Fitting a minibinder to a Bacillota DUF1499 protein

This site on a DUF1499 domain-containing protein from Bacillota poses a problem of mixed chemistry. Oily and aromatic side chains lie among hydroxyls, charges and loop backbone, so a binder must cover the nonpolar groups without stranding the polar ones. All structures and binding changes here are a computational model's predictions, not observations.

The target: MVAKNQTQPKHLGIDQGHLAELPSSPNAVSSQTSIDDKRVDPLPFIGEKEESMAAIKYILADYDNAEIKDEKNDYLHVVFTSPTLKFKDDVEFYFDEQHQRVDYRSSSRVGYSDMGVNQKRYEEIKEAYLKRKPS

The starting binder, 64 residues long: SPPPLTPAEREERRLLLKEYRMYHKQYLAAEARQGHGGYLSPEQMEIHREILEAGKARLEELSQ

Predicted complex (target, then binder):
Amino acid sequence: MVAKNQTQPKHLGIDQGHLAELPSSPNAVSSQTSIDDKRVDPLPFIGEKEESMAAIKYILADYDNAEIKDEKNDYLHVVFTSPTLKFKDDVEFYFDEQHQRVDYRSSSRVGYSDMGVNQKRYEEIKEAYLKRKPS
Amino acid sequence: SPPPLTPAEREERRLLLKEYRMYHKQYLAAEARQGHGGYLSPEQMEIHREILEAGKARLEELSQ
Repeated sequence: MVAKNQTQPKHLGIDQGHLAELPSSPNAVSSQTSIDDKRVDPLPFIGEKEESMAAIKYILADYDNAEIKDEKNDYLHVVFTSPTLKFKDDVEFYFDEQHQRVDYRSSSRVGYSDMGVNQKRYEEIKEAYLKRKPS
Repeated sequence: SPPPLTPAEREERRLLLKEYRMYHKQYLAAEARQGHGGYLSPEQMEIHREILEAGKARLEELSQ
């Protein structure tokens, strides 16, 4: 039974500037967590909010295993599916115009991600994002 | 003897081996934590194991 791997967690999304709390598992990272070994830095805006969002979407287009599941004016929810075993990770971006930053949350649905898959994906996206310039 | 793998099957085997090794290591780490404040529920552990078992079965099908 792989129901949890196929079922989107109910608490994803943004609520008054807050992404969901992290699960207890080690397979998650967030820019908004107080848990040191799960914390990642928020990303700066590249130009305006719209340019920053466009840059993230451009980077995501290079991933053949990423699917944007929800897009709002200041929020993206993306599902990454592993190539063969089909483990799913939920990645969320909150484009905080007030603080001029992109908050990030990444969590595996069922896998025990002690190998740093969620951290590694963050670093890859960050590297690609920081190389972009405003159009 | 079985026929040679197609190029697509060979690539699938390569990717699956890499992914299986990574997630199998994660499963073993999670299993070692059971009873010591483990992070995955028994249900989550079972789901992870089932996915790995399906992957192993597919690797066996792709063996020469």

Every substitution is in the binder, and target residues are identified as such. Each mutant is compared with the baseline, the best design so far.

1. Problem: What do Tyr23Val and Ala29Ser do in helix 1? Solution: They are expected to hurt greatly. Tyr23 lies against target Leu85 and Phe87, and Ala29 against target Tyr112, whereas the mutant has no reliable placement. Valine may be too short to replace the ring, though the serine could also contribute.

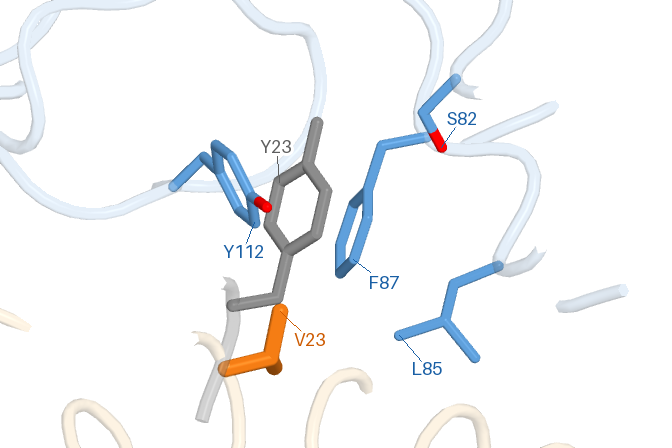
Tyr23Val near target Leu85, Phe87 and Tyr112, with the old side chain gray, the new one orange and target residues blue. Each close-up shows one of several predicted models, with close polar atoms joined by dashes; the discussion ignores those that don't recur across predictions.

2. Problem: How does helix 2 respond to Ile47Glu and His48Ile? Solution: The mutant scores above the baseline and replaces it. Ile47 only grazes the target, but Glu47 meets target Ala3, Lys4 and Asn5, hydrogen-bonding to the backbone of the last two. Ile48 keeps histidine's contact with target Phe87 and adds Val110. Both plausibly suit their surroundings: a carboxylate for backbone NH groups, a hydrocarbon for an oily patch.

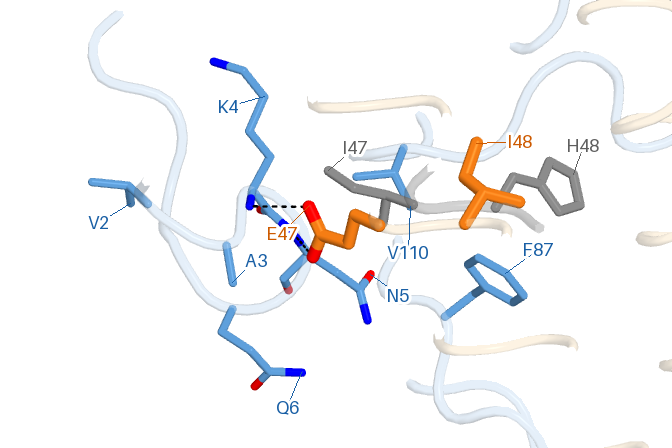
Ile47Glu and His48Ile with target Ala3, Lys4, Asn5, Phe87 and Val110.

3. Problem: What follows from Glu47Ser and Gly55Ala in helix 2? Solution: A much weaker binder is expected. Ser47 loses glutamate's contacts and backbone hydrogen bonds, while position 55 still just brushes target Leu85. Serine is polar, but probably lacks the reach.

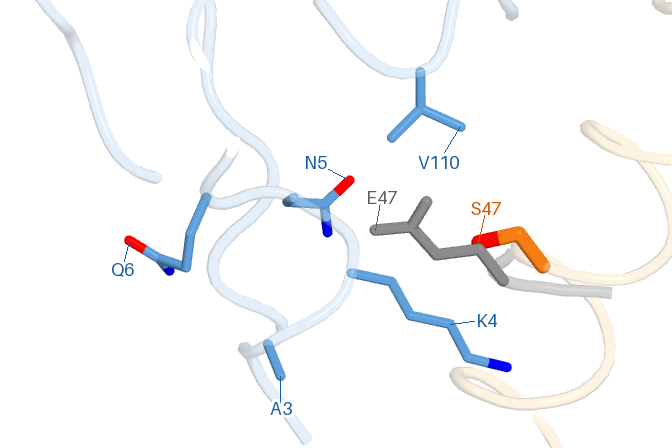
Glu47Ser near target Ala3, Lys4 and Asn5.

4. Problem: What if Glu12Arg and Glu47Lys reverse a charge on each helix? Solution: The mutant is far inferior by the score. No dependable complex emerges. Glu12 hardly meets target Thr84, so suspicion falls on Lys47, which cannot accept glutamate's hydrogen bonds and may repel target Lys4.

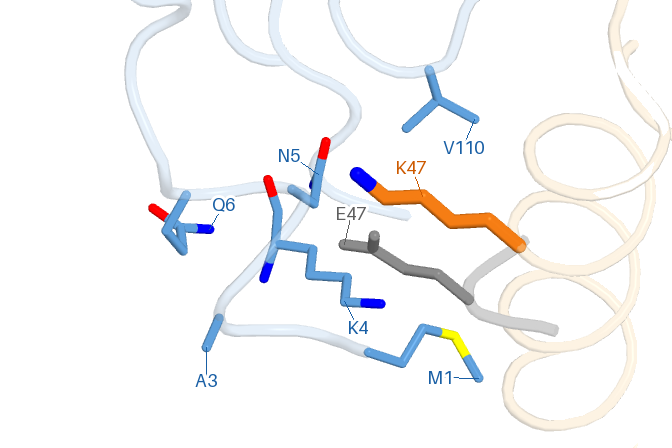
Glu47Lys near target Ala3, Lys4 and Asn5.

5. Problem: How do Met22Ala in helix 1 and Glu46Lys in helix 2 fare? Solution: They are expected to help, and both are carried forward. Met22 touches target Val117, whereas Ala22 sits against target Ser113 and Met115. Binder Lys25 gains a salt bridge to target Asp114, although Ile48 leaves target Phe87. Position 46 has no lasting contact either way. The smaller residue may let helix 1 settle against the loop.

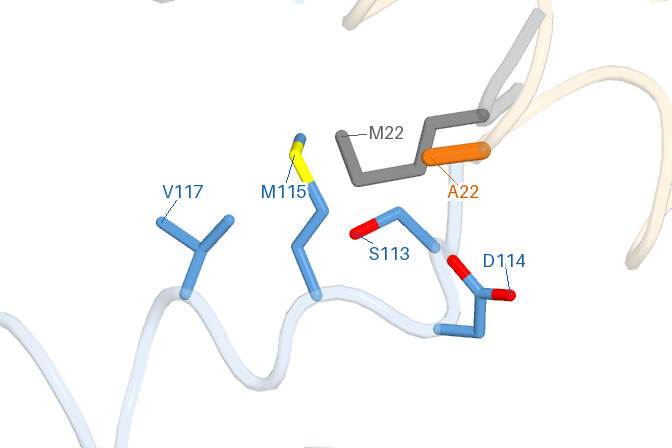
Met22Ala with target Ser113, Asp114, Met115 and Val117.

6. Problem: What comes of Glu19Ala and Tyr23Phe in helix 1? Solution: The mutant scores far below the baseline. Its position on the target becomes uncertain. Glu19 hydrogen-bonds to target Ser82 and Thr84 and to the backbone of Thr84 and Leu85, which alanine's methyl cannot do. Phe23 keeps the ring, making the lost carboxylate the likelier cause, though the missing hydroxyl may matter too.

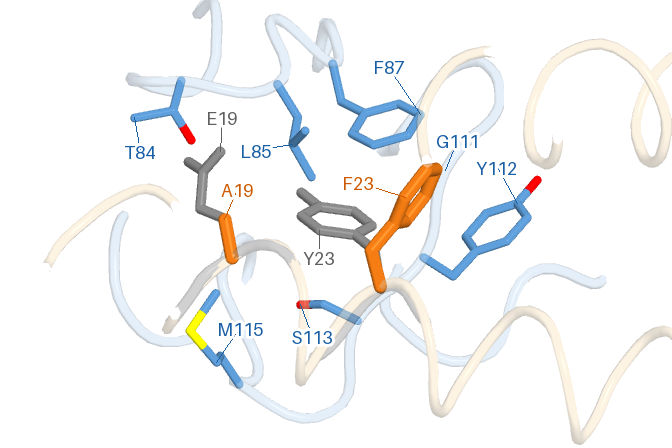
Glu19Ala and Tyr23Phe, laid onto the baseline pose, near target Thr84, Leu85, Phe87 and Tyr112.

7. Problem: And if Glu19Ala is paired with Tyr23Asp? Solution: This pair is expected to hurt badly. The model finds no convincing arrangement. Tyr23 spans target Leu85, Phe87 and Gly111 through Ser113, and a short, charged aspartate seems a poor substitute on that largely nonpolar surface.

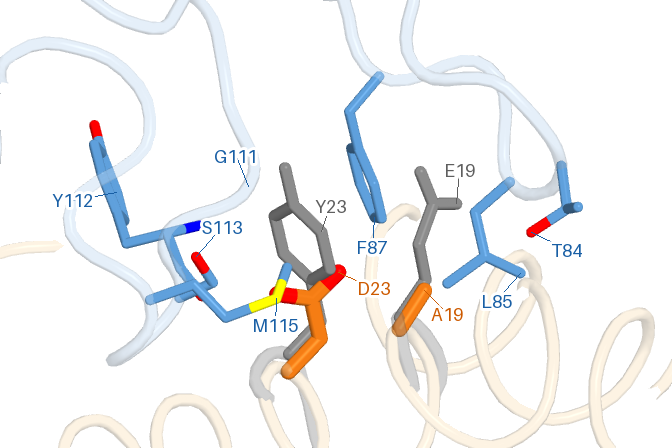
Tyr23Asp and Glu19Ala, laid onto the baseline pose, near target Thr84, Leu85, Phe87 and Tyr112.

8. Problem: What is the effect of Tyr23Leu and Ile51Leu, one on each helix? Solution: The mutant is expected to be a far weaker binder. Leu23 retains only target Phe87, and Leu51 touches target Met1 in place of Leu85 and Phe87. Both remain hydrophobic, which suggests that shape matters as well as oiliness.

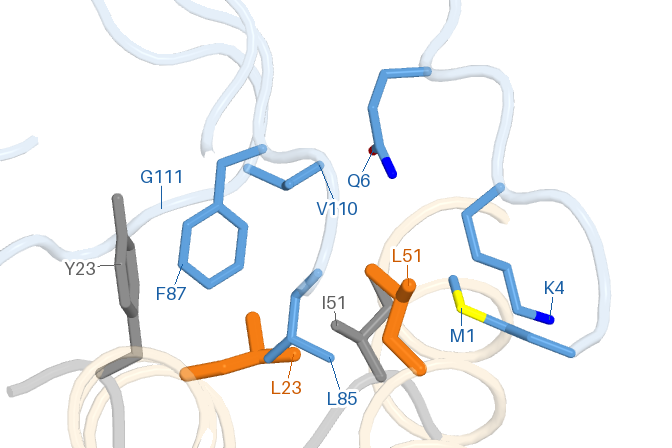
Tyr23Leu and Ile51Leu with target Met1, Leu85 and Phe87.

9. Problem: How does the binder take Glu19Lys in helix 1 and Leu52Phe in helix 2? Solution: By the score, the result is greatly inferior. It cannot be placed with confidence. Lysine puts a hydrogen-bond donor where the target's Ser82 to Leu85 stretch appears to need an acceptor. Leu52 only skims target Leu85, and a bulkier ring might crowd that spot.

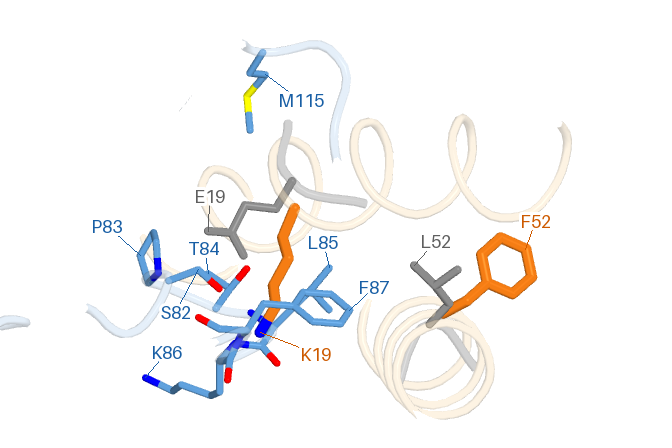
Glu19Lys and Leu52Phe, laid onto the baseline pose, near target Ser82, Thr84 and Leu85.

10. Problem: What about Tyr20Thr in helix 1 with Leu40Ile in the connecting loop? Solution: This mutant scores below the baseline. Position 20 still grazes target Leu85 and position 40 still meets target Tyr112, so their own contacts do not explain the drop. Binder Tyr23 loses target Gly111 and Tyr112, perhaps through a small shift in fit.

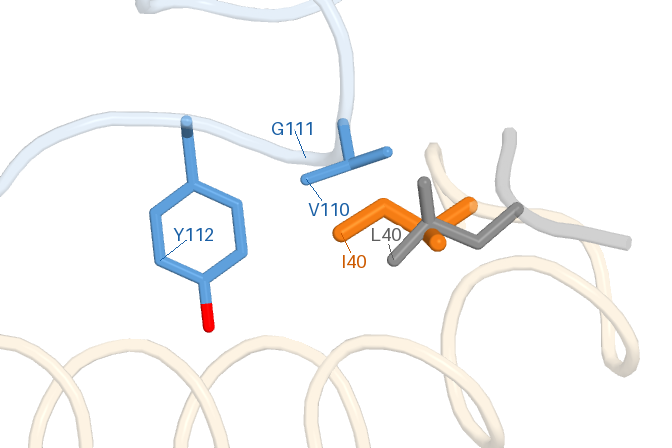
Leu40Ile beside target Val110, Gly111 and Tyr112.

11. Problem: Where do Leu16Ser in helix 1 and Leu40Met in the loop lead? Solution: Binding is expected to be much weaker. Ser16 gains a hydrogen bond to target Thr84 but gives up Leu85, and Met40 trades target Tyr112 for Gly111. The new bond apparently cannot repay the lost hydrophobic cover.

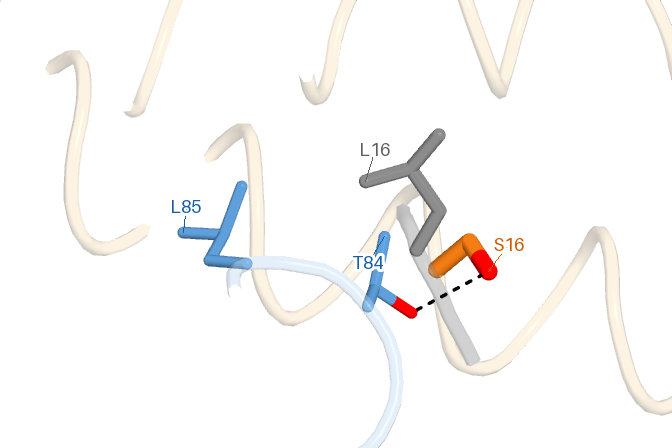
Leu16Ser with target Thr84 and Leu85.

12. Problem: What do Ala30Glu and Arg33Leu bring to helix 1? Solution: The mutant is superior by the score and becomes the baseline. Ala30 has no steady partner, while Glu30 rests against target Tyr112 and hydrogen-bonds to it. Binder Ile48 also regains target Phe87. Position 33 stays out of contact, so glutamate offers the more direct explanation, though neither substitution is tested alone.

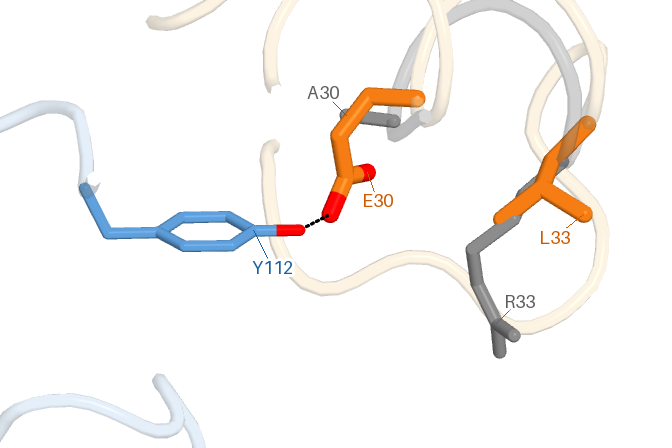
Ala30Glu and Arg33Leu with target Tyr112.

13. Problem: How do Lys25Phe in helix 1 and Tyr39Asn in the loop compare with that? Solution: They are expected to hurt. Phe25 touches target Asp114 but cannot form lysine's salt bridge. Tyr39 covers target Ser24, Ser25, Pro26 and Tyr112, of which the smaller Asn39 keeps only Pro26. Either loss could account for the decline.

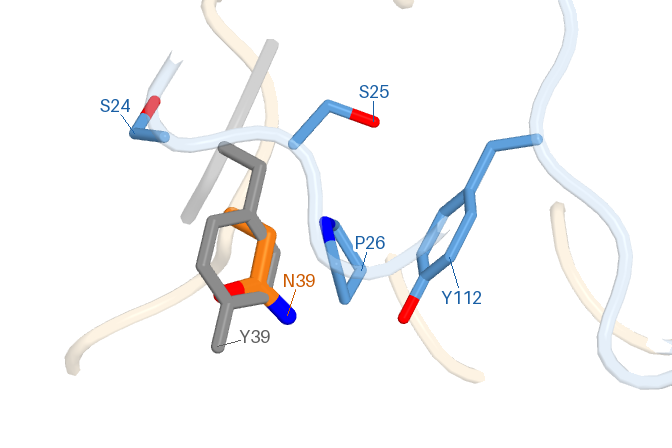
Tyr39Asn near target Ser24, Ser25, Pro26 and Tyr112.

14. Problem: What happens with Glu12Lys and Tyr23Leu in helix 1? Solution: The mutant scores well below the baseline. No trustworthy binding geometry is found. Glu12 is peripheral, whereas Tyr23 bridges target Phe87, Tyr112 and Ser113, a span that leucine probably cannot cover.

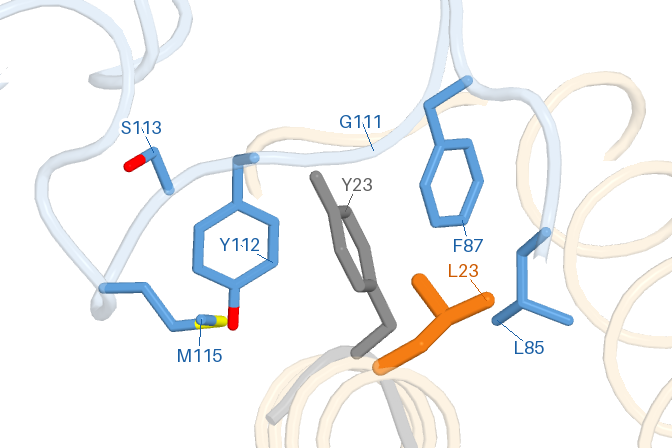
Tyr23Leu near target Phe87, Tyr112 and Ser113.

15. Problem: What results from Ala22Thr in helix 1 and Leu52Gly in helix 2? Solution: A weaker binder is expected. Position 22 moves from target Met115 to Asp114, and binder Lys25 loses its salt bridge. Gly52 gives up a faint contact with target Leu85. Threonine's branch may disturb the fit, or glycine may loosen its helix.

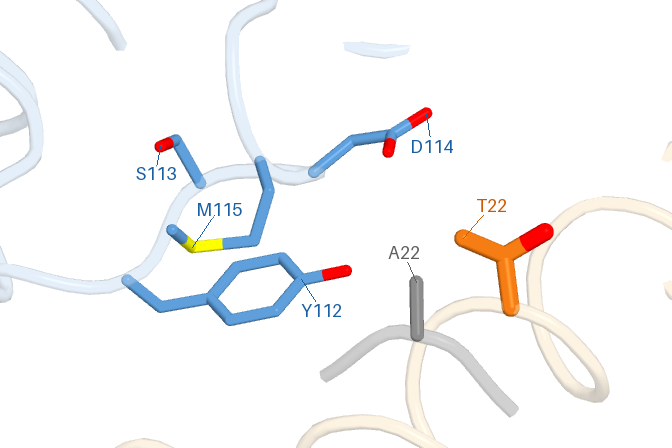
Ala22Thr with target Ser113, Asp114 and Met115.

16. Problem: What does combining Tyr23Leu in helix 1 with Glu47Lys in helix 2 do? Solution: It is expected to hurt severely. Leu23 keeps target Phe87 but loses Tyr112 and Ser113, while Lys47 forfeits the hydrogen bonds to the backbone of target Lys4 and Asn5. Each helix seems to lose an anchor.

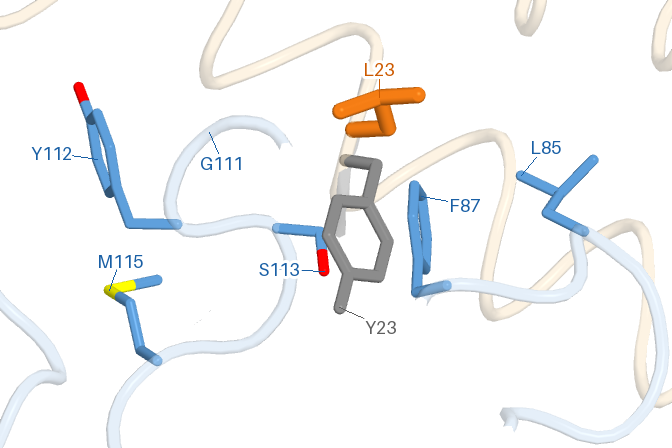
Tyr23Leu near target Phe87, Tyr112 and Ser113.

17. Problem: How does Ala22Thr fare alongside Ile48Thr in helix 2? Solution: The mutant is markedly inferior by the score. Thr22 keeps target Met115 and adds Ser113, but Thr48 holds only target Phe87, losing Val110 and Gly111. Binder Glu47 also drops its bond to the backbone of target Lys4. A smaller, more polar residue at 48 likely suits this oily patch poorly.

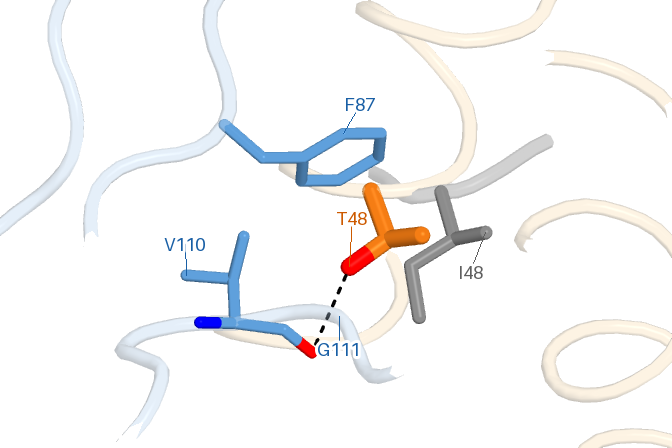
Ile48Thr with target Phe87, Val110 and Gly111.

18. Problem: What if Ile48Trp and Gly55Val add bulk to helix 2? Solution: The mutant scores far below the baseline. Its docking is unresolved. Tryptophan may overfill isoleucine's place against target Phe87, Val110 and Gly111, and valine may crowd target Leu85.

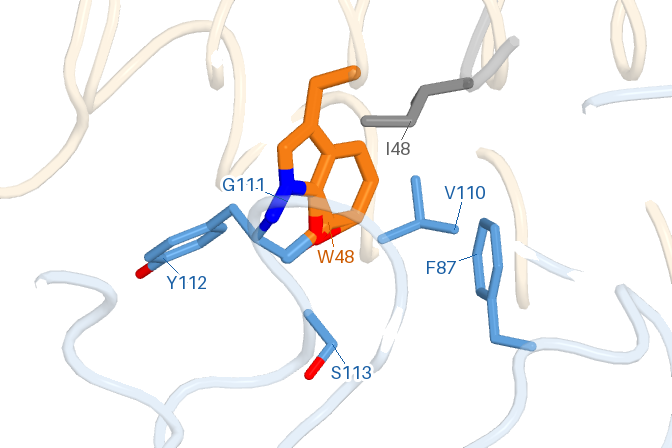
Ile48Trp near target Phe87, Val110 and Gly111.

The best design is mutant 12, carrying Met22Ala, Ala30Glu, Arg33Leu, Glu46Lys, Ile47Glu and His48Ile. It is expected to be a much stronger binder than the starting design, and its interface is confidently predicted.

Its sequence: SPPPLTPAEREERRLLLKEYRAYHKQYLAEEALQGHGGYLSPEQMKEIREILEAGKARLEELSQ

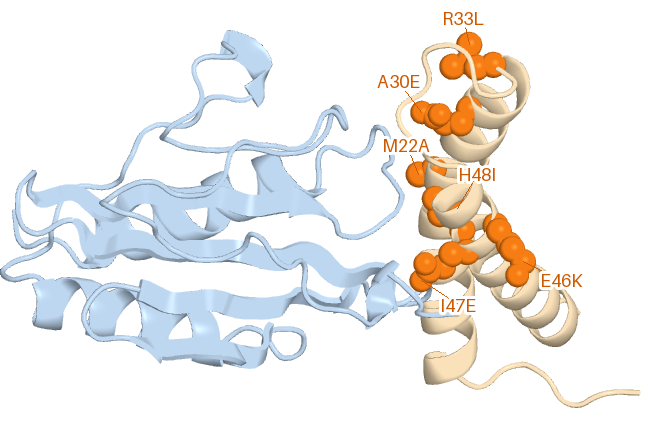
The final complex, with the target pale blue, the binder pale orange and side chains that differ from the start as orange spheres.

Because substitutions come in pairs, the preferences at single positions are inferences. The predictions favor a nonpolar center, with binder Leu16, Tyr23, Ile48 and Ile51 covering target Leu85 and Phe87, and binder Tyr39 and Leu40 against target Tyr112. Around it they favor glutamates: Glu19 for the target's Ser82 to Leu85 stretch, Glu47 for the backbone of target Lys4 and Asn5, and Glu30 for target Tyr112. A small Ala22 beside target Met115 and a positive Lys25 opposite target Asp114 complete the interface. They disfavor shortening or reversing the charge of Glu19 or Glu47, removing the ring at 23, and putting a polar or very bulky side chain at 48.